The starting design here is a nanobody against FliT, a flagellar protein, from Comamonadaceae; the chain shown may be only one domain of it. Both chains are numbered sequentially from the first residue shown, so the nanobody numbers don't follow an antibody scheme.

Target, FliT: MEFLVAAALERYQASWDQLIDSWFDRERFRTVNAELDEIRKLAAALPQLSVDMVEVIMRHAQLLHALVRTAGSRHAAQVIALRDKHLTAINAIRGKCTRLLAASH

Starting nanobody: QVQLQESGGGLVQAGGSLRLSCAASGTLSGLYVRGWYRQAPGKEREFVATISSGGATNYADSVKGRFTISRDNAKNTVYLQMNSLKPEDTAVYYCAVFILGRDISFYWGQGTQVTVSS

Here is the predicted structure of the unmutated complex.
Amino acid sequence: MEFLVAAALERYQASWDQLIDSWFDRERFRTVNAELDEIRKLAAALPQLSVDMVEVIMRHAQLLHALVRTAGSRHAAQVIALRDKHLTAINAIRGKCTRLLAASH
Amino acid sequence: QVQLQESGGGLVQAGGSLRLSCAASGTLSGLYVRGWYRQAPGKEREFVATISSGGATNYADSVKGRFTISRDNAKNTVYLQMNSLKPEDTAVYYCAVFILGRDISFYWGQGTQVTVSS
């Protein structure tokens, strides 16, 4: 399960990079939302990720709203700051998945 | 549902100006972006200029300093003032509305031709 969450996070992060590069794209918006939902469903089996999952969901929404508020200005200070917080939240889950996998026997 | 009506396209000589207009049906509320995209023959549709519901603007590098996006909320209309036009600005210009709600709604106009002759 931890491996599946980590793999879904990699796809999700790559899809966000594509969205930011060309953000007025209906398919890219739908992809990042669908991939977040996939991660949420997979992470539901791992209660130790529940707080981190809430953080990823919050930062995902904040970043989408900031992109709309700034008309897609990826260099706007609020977008840069929220991208950093979003990436930090993703890395927190990735780190826990790595530690949980290392502890498995 | 949102319908978009473009106007103001045409033929102009290089160095000239045009103003495009895009009227939207109904009232837009909440978080949204209105804007202009263009597509030249044989090329992909590209971003030109956008304005958010809060009035923030964003421009493609190729048009910065020459094009200005603005709005008249009373008329539910967005404008693109295009100055110092070049032959490479020749394209079909599409207006668009992107609304962020529980899902994302995208609406496109039918396009208006802009042709810049040398």

In the modelled complex, the nanobody sits on two stretches of FliT: one around Trp23 to Phe29, the other from Leu64 to Gly72. CDR1 places Leu31 on FliT His65 and Arg69, and Val33 on Trp23, Phe24 and Val68. In CDR2, the side chains of Thr50, Ser52 and Asn58 hydrogen-bond to FliT backbone between Arg69 and Gly72. CDR3 is mostly greasy: Phe98 meets Phe24, Leu100 meets Leu64, His65 and Val68, Ile104 meets Phe29, and Phe106 covers Arg26 and Phe29. The structures are models, and every binding outcome below is likewise computed, from how a structure predictor rates the interface; nothing is measured. Each variant is compared with the parent sequence, meaning the best design so far, and takes its place only if predicted to bind better.

Variant N58Q + F106W -> predicted affinity loss. The parent sequence stays. In the parent, the side chain of Asn58 in CDR2 hydrogen-bonds to the backbone of FliT Ala71 and Gly72, while Phe106 in CDR3 packs against Arg26 and Phe29. The model gives no reliable placement for either new side chain. Gln keeps the amide but is longer, so it may not fit the same short hydrogen bonds; the pair can't show which replacement costs more.

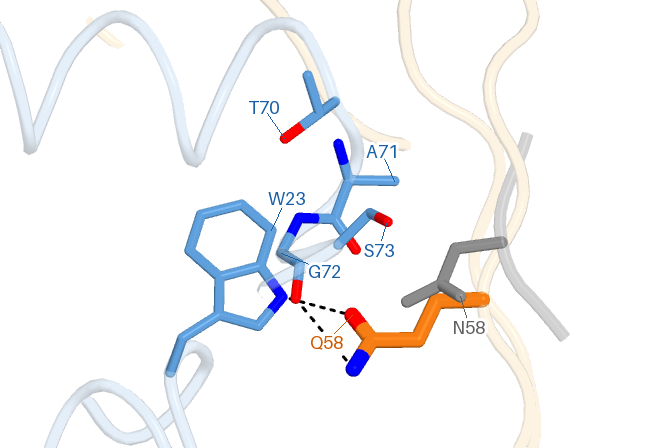
N58Q in CDR2, with the old side chain gray, the new one orange and FliT residues Trp23, Thr70, Ala71, Gly72 and Ser73 blue. Only one of the repeated predictions is pictured each time, with dashes for its possible hydrogen bonds; the text counts only contacts that most of the models share.

The V33L + I104L variant shows poorer predicted binding, and the parent sequence is kept. Val33 in CDR1 sits against FliT Trp23, Phe24 and Val68, and Ile104 in CDR3 against Phe29. Both replacements stay greasy, so polarity is not the issue. Leu33 is larger than Val and may be a tighter fit, but the new contacts can't be read with confidence and the two effects can't be separated.

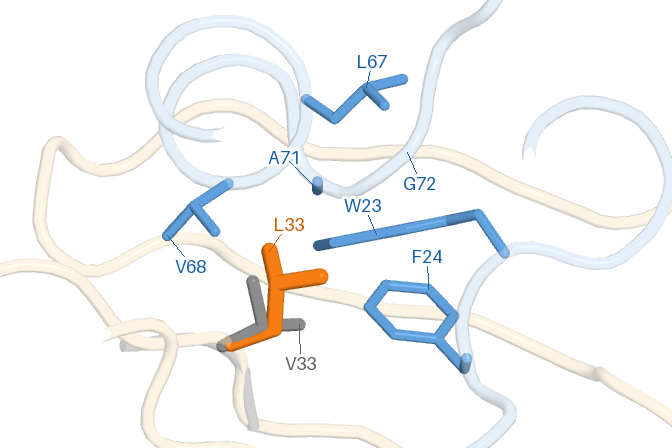
V33L, laid onto the earlier design's pose, near FliT Trp23, Phe24, Val68 and Ala71.

The binder with S52N + L100G should, by prediction, bind FliT less avidly than the parent sequence, which is retained. Ser52 in CDR2 hydrogen-bonds through its side chain to the backbone of FliT Arg69 and also touches Ala71. Leu100 in CDR3 covers Leu64, His65 and Val68. Gly has no side chain to cover that patch, a likely part of the loss, though the share due to S52N is unknown and the variant's own pose is uncertain.

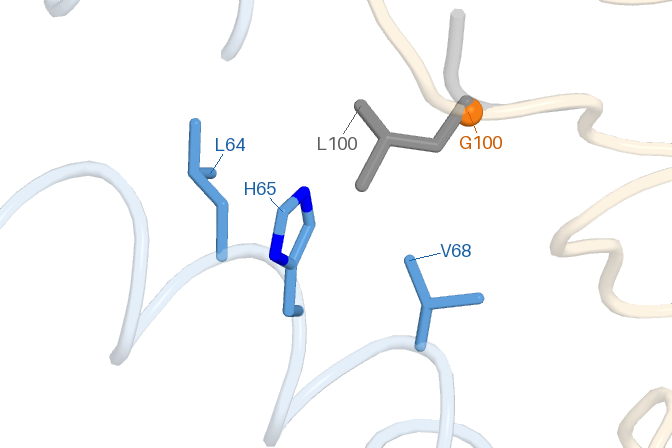
L100G, laid onto the earlier design's pose, beside FliT Leu64, His65 and Val68.

For the L31S + F106D variant, we'd expect binding to be stronger than the parent's, so both replacements are carried forward. Ser31 in CDR1 gives up most of the packing Leu31 had on FliT His65 and Arg69, keeping only slight contact with His65 and Val68. Asp106 in CDR3 no longer reaches Phe29 but forms a salt bridge with Arg26. Tyr37, in the framework, gains a hydrogen bond to the backbone of Trp23. The new charge pairing plausibly helps, but the two replacements are not tested apart.

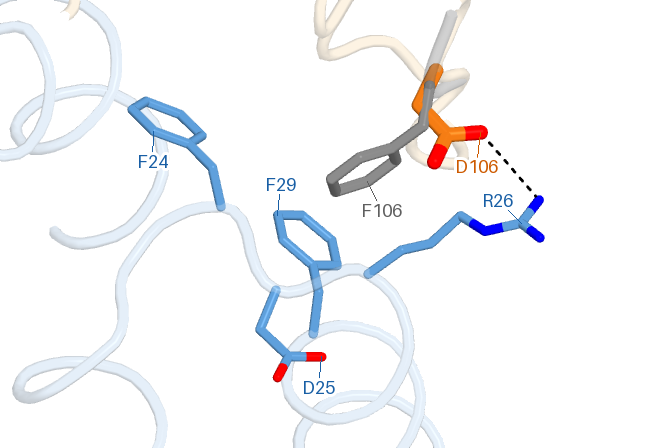
F106D in CDR3, facing FliT Phe24, Asp25, Arg26 and Phe29.

In the presence of L100A + D103G, predicted binding to FliT appears strongly diminished, and the parent sequence stands. Leu100 now packs on FliT Phe29 as well as Leu64, His65 and Val68, whereas Asp103 has no steady contact with the target. Cutting Leu back to Ala removes most of a greasy side chain from a greasy patch, which probably accounts for much of the drop. The variant's pose is too uncertain to confirm it.

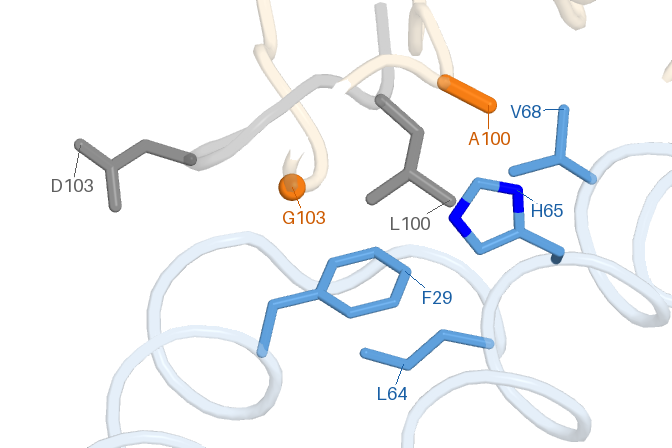
L100A and D103G in CDR3, near FliT Phe29, Leu64, His65 and Val68.

Following V33A + L100A, predicted binding to FliT is greatly reduced; the parent sequence remains. Val33 packs on FliT Phe24, Val68 and Ala71, and Leu100 on Phe29, Leu64, His65 and Val68. Both replacements shrink greasy side chains that meet around Val68, so lost hydrophobic cover is the likely reason. No trustworthy pose shows what the smaller residues do instead.

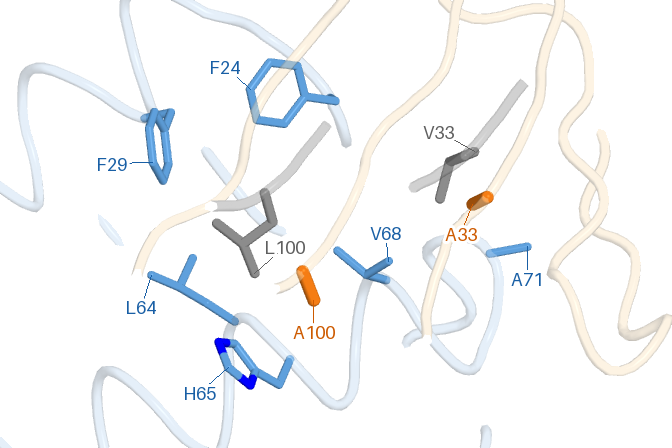
V33A and L100A, with FliT Phe24, Phe29, Leu64, His65, Val68 and Ala71.

Variant Y32N + L100A -> large predicted affinity loss. The parent sequence is unchanged. Tyr32 in CDR1 only grazes FliT Val68, while Leu100 has the broad contact already described. The smaller Ala100 is therefore the likelier source of trouble, although Y32N could also matter and the model does not place either new residue reliably.

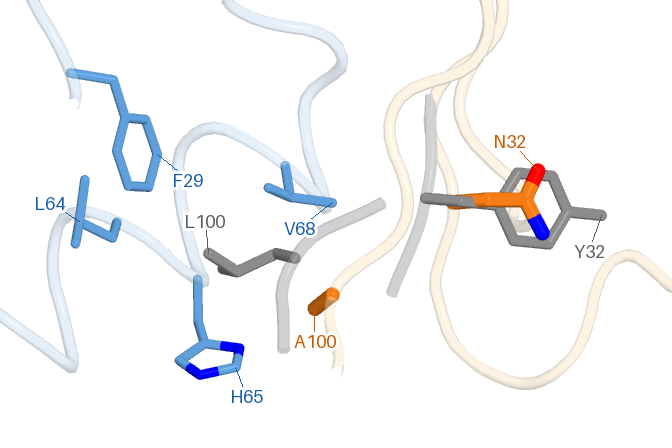
Y32N and L100A, laid onto the earlier design's pose, around FliT Phe29, Leu64, His65 and Val68.

The R34M + L100A variant shows far poorer predicted binding, so the parent sequence stays in place. Arg34 in CDR1 has no steady contact with FliT, which leaves Leu100 as the side chain with packing to lose. L100A has now come with a large predicted drop alongside four different partners, which points to the shared replacement without isolating it. Again, the new pose is unclear.

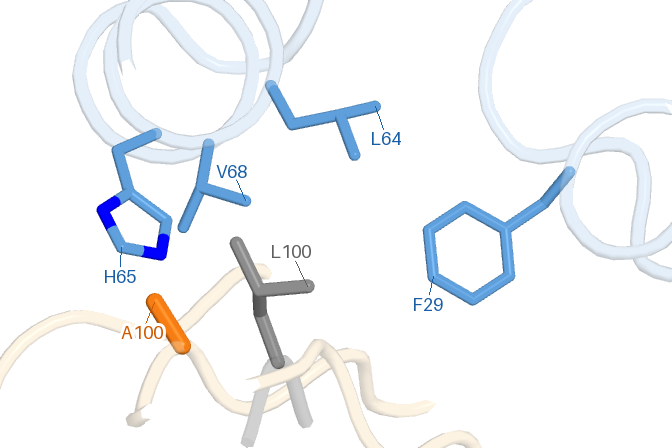
L100A in CDR3, against FliT Phe29, Leu64, His65 and Val68.

The binder with F98L + D106W should, by prediction, bind FliT more avidly than the parent sequence, and it becomes the new parent. In CDR3, Leu98 leaves Phe24, where Phe98 packed, for Phe29 and Val68. Trp106 gives up Asp106's salt bridge with Arg26 but packs across Phe24, Asp25, Arg26 and Phe29. Framework Phe47 now reaches Trp23, and Thr50 hydrogen-bonds to Trp23. On the debit side, Arg45 lies near the like-charged Arg26, and Tyr37 loses its hydrogen bond. The wide aromatic surface of Trp106 is a reasonable explanation, with F98L's share unresolved.

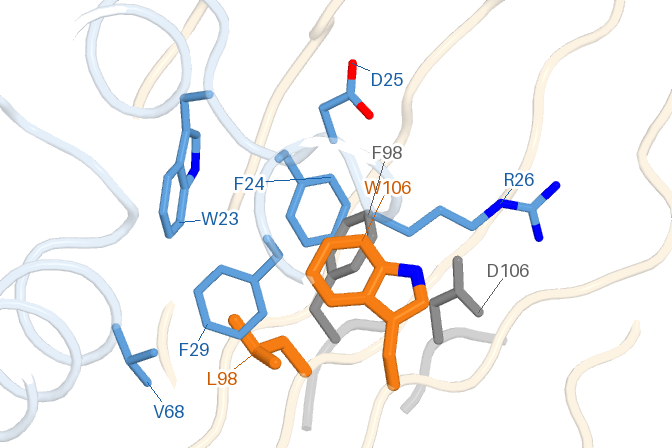
F98L and D106W in CDR3, with FliT Trp23, Phe24, Asp25, Arg26, Phe29 and Val68.

For the V33A + W106D variant, we'd expect binding to be far weaker than the parent's, and neither replacement is kept. Ala33 holds on to FliT Val68 but loses Phe24 and Ala71. Asp106 regains the salt bridge with Arg26 and touches Phe24, but no longer covers Asp25 or Phe29. The whole pose shifts, and the contacts of Phe47 and Thr50 with Trp23 go. Here one charge pair seems not to repay the lost packing.

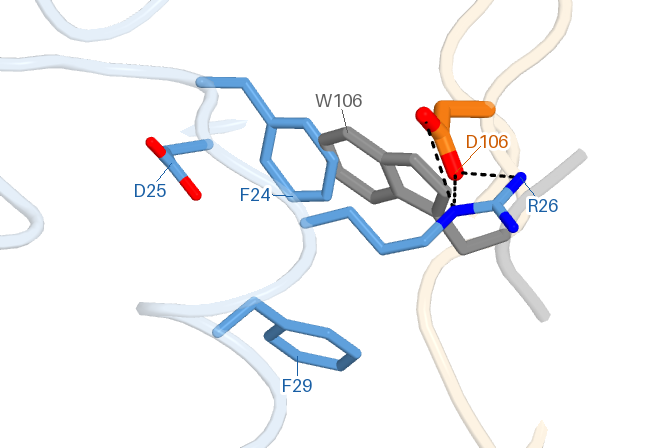
W106D in CDR3, near FliT Phe24, Asp25, Arg26 and Phe29.

In the presence of T50I + S52Y, predicted binding to FliT appears severely diminished, and the parent sequence is retained. Thr50 hydrogen-bonds to FliT Trp23 and, through its side chain, to the backbone of Ala71; Ser52 does the same to the backbone of Arg69. Ile has no side-chain hydrogen-bonding group, and Tyr is much bulkier than Ser, so this small, polar edge of CDR2 probably suffers on both counts. The new arrangement can't be read reliably.

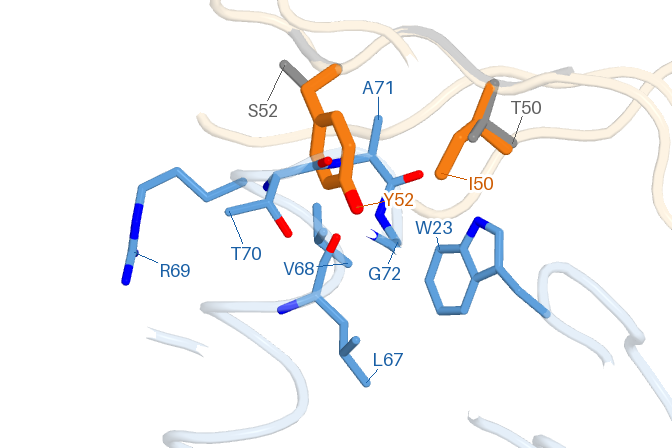
T50I and S52Y, laid onto the earlier design's pose, near FliT Trp23, Arg69, Ala71 and Gly72.

Following L100D + W106Y, predicted binding to FliT is greatly reduced, leaving the parent sequence as it was. Asp100 finds a hydrogen bond to FliT His65 and still touches Val68, but loses Leu64. Tyr106 keeps Phe24, Arg26 and Phe29 and drops Asp25. Since Tyr106 preserves most of its contacts, the charge placed on a greasy patch at position 100 is the likelier problem, though not a proven one.

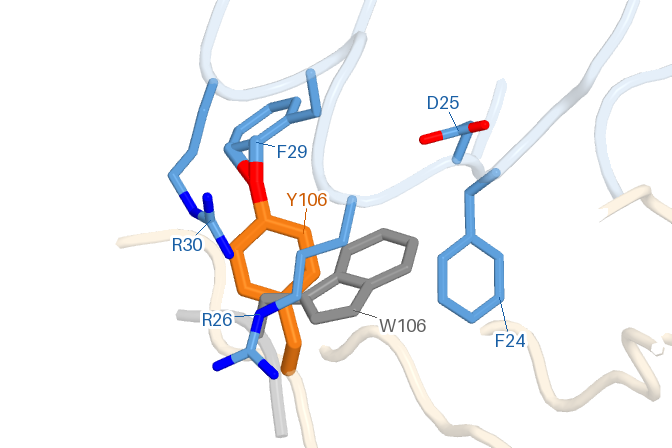
W106Y in CDR3, facing FliT Phe24, Asp25, Arg26 and Phe29.

Variant S31L + R34M -> predicted affinity gain. Both replacements go into the new parent sequence. Leu31 packs on FliT His65, Val68 and Arg69, where Ser31 made only slight contact; residue 34 grazes Phe24 before and after. Arg45 moves from near Arg26 into a salt bridge with Asp25. The added greasy contact at position 31 is the clearest candidate for the gain, but R34M comes with it.

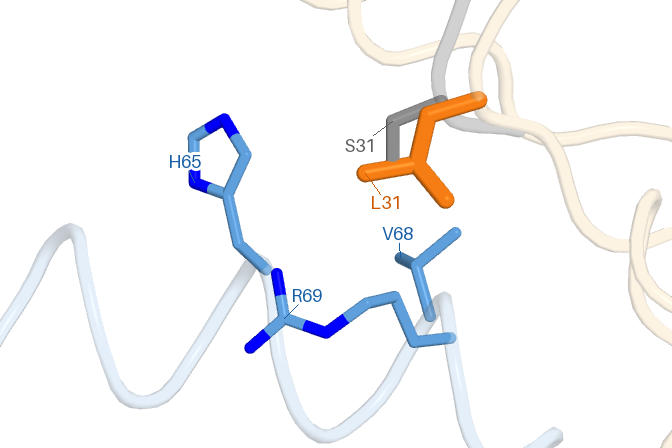
S31L in CDR1, over FliT His65, Val68 and Arg69.

The L31S + W106D variant shows much poorer predicted binding, and the parent sequence holds. Ser31 falls back to slight contact with FliT His65 and Val68. Asp106 trades Trp106's broad packing for Arg26 alone, salt bridge included. Arg45's salt bridge with Asp25 and Thr50's hydrogen bond to Trp23 disappear too. Lost packing at both positions fits the result, in proportions the pair can't reveal.

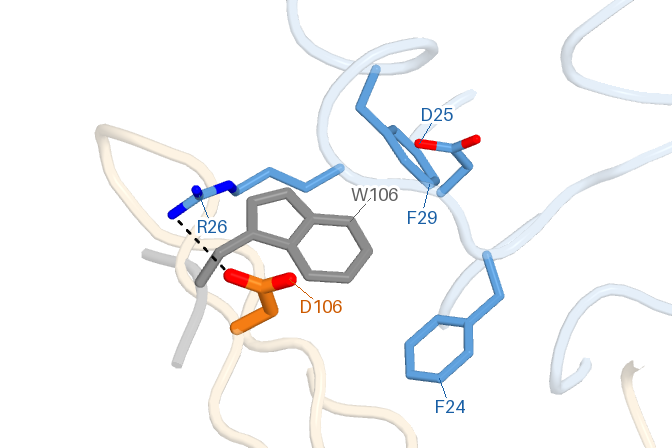
W106D in CDR3, in the variant that also carries L31S, near FliT Phe24, Asp25, Arg26 and Phe29.

The binder with T50S + W106D should, by prediction, bind FliT far less avidly than the parent sequence, which stays. Ser50 keeps the hydrogen bond to the backbone of Ala71 but loses Thr50's contacts with Trp23 and Phe24. Asp106 again pairs with Arg26 and gives up the surrounding packing, and Arg45 loses its salt bridge. The missing aromatic surface at 106 probably weighs heavily, with T50S possibly adding to it.

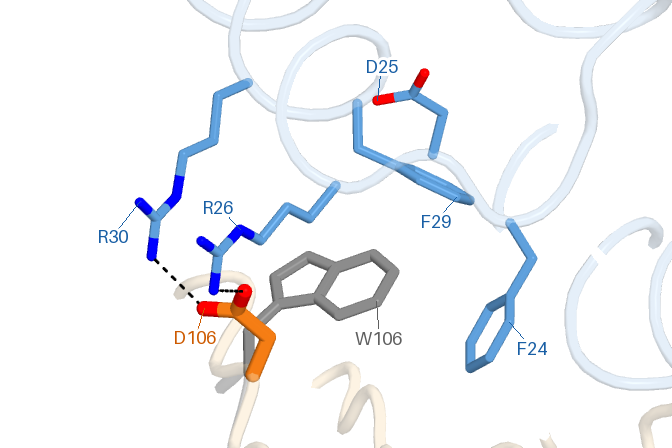
W106D in CDR3, in the variant that also carries T50S, near FliT Phe24, Asp25, Arg26 and Phe29.

For the L98F + W106D variant, we'd expect binding to be far weaker than the parent's, so the parent sequence is kept. Phe98 turns back to FliT Phe24, away from Phe29 and Val68, and Asp106 is left with Arg26. Asp103 gains a salt bridge with Arg30, yet Arg45's with Asp25 is lost. Extra charge pairing does not appear to make up for the lost packing.

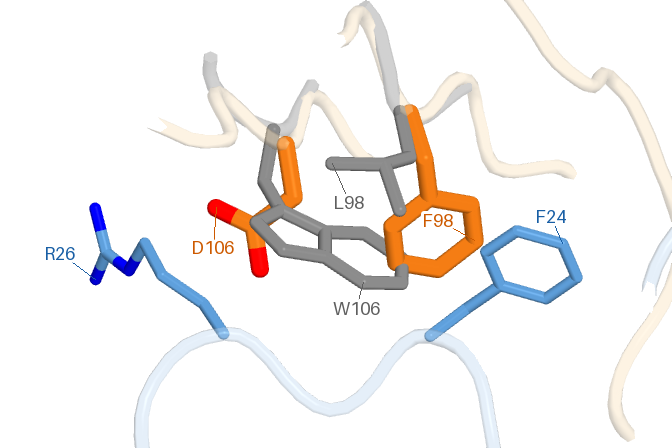
L98F and W106D in CDR3, with the old binder laid onto the new pose, near FliT Phe24 and Arg26.

The overall best is therefore the variant that brought in S31L + R34M. It differs from the starting nanobody by R34M, F98L and F106W, since position 31 is back to Leu, and is predicted to bind far better than that start.

Final nanobody: QVQLQESGGGLVQAGGSLRLSCAASGTLSGLYVMGWYRQAPGKEREFVATISSGGATNYADSVKGRFTISRDNAKNTVYLQMNSLKPEDTAVYYCAVLILGRDISWYWGQGTQVTVSS

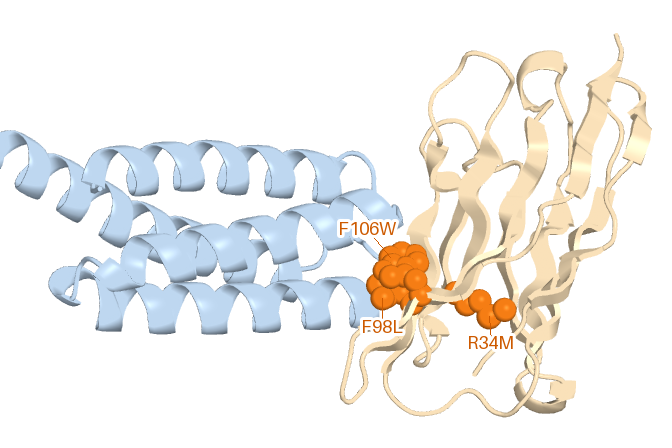
The whole final complex, with FliT pale blue, the nanobody pale orange and the side chains that differ from the start as orange spheres.

The predictions favor a binder that covers this FliT site with greasy and aromatic side chains and edges it with small polar ones. Position 100 wants Leu over His65 and Val68: Ala, Gly and Asp all came with losses, though always with a partner. Position 106 favors Trp across Phe24 to Phe29. Asp there accompanied a gain when it replaced Phe, but large losses whenever it replaced Trp, and Trp itself did poorly alongside N58Q, so context matters. Leu at 98 and 31 suits the final arrangement, and Val at 33 is best left alone; both a larger and a smaller residue there came with losses. In CDR2, Thr50, Ser52 and Asn58 are worth keeping for their hydrogen bonds to FliT backbone. Arg45 is useful when it pairs with Asp25 rather than crowding Arg26. What to avoid is trimming the greasy core, putting charge in it, or trading broad packing for a single salt bridge. Most of these lessons rest on paired replacements, so single ones would be the natural check.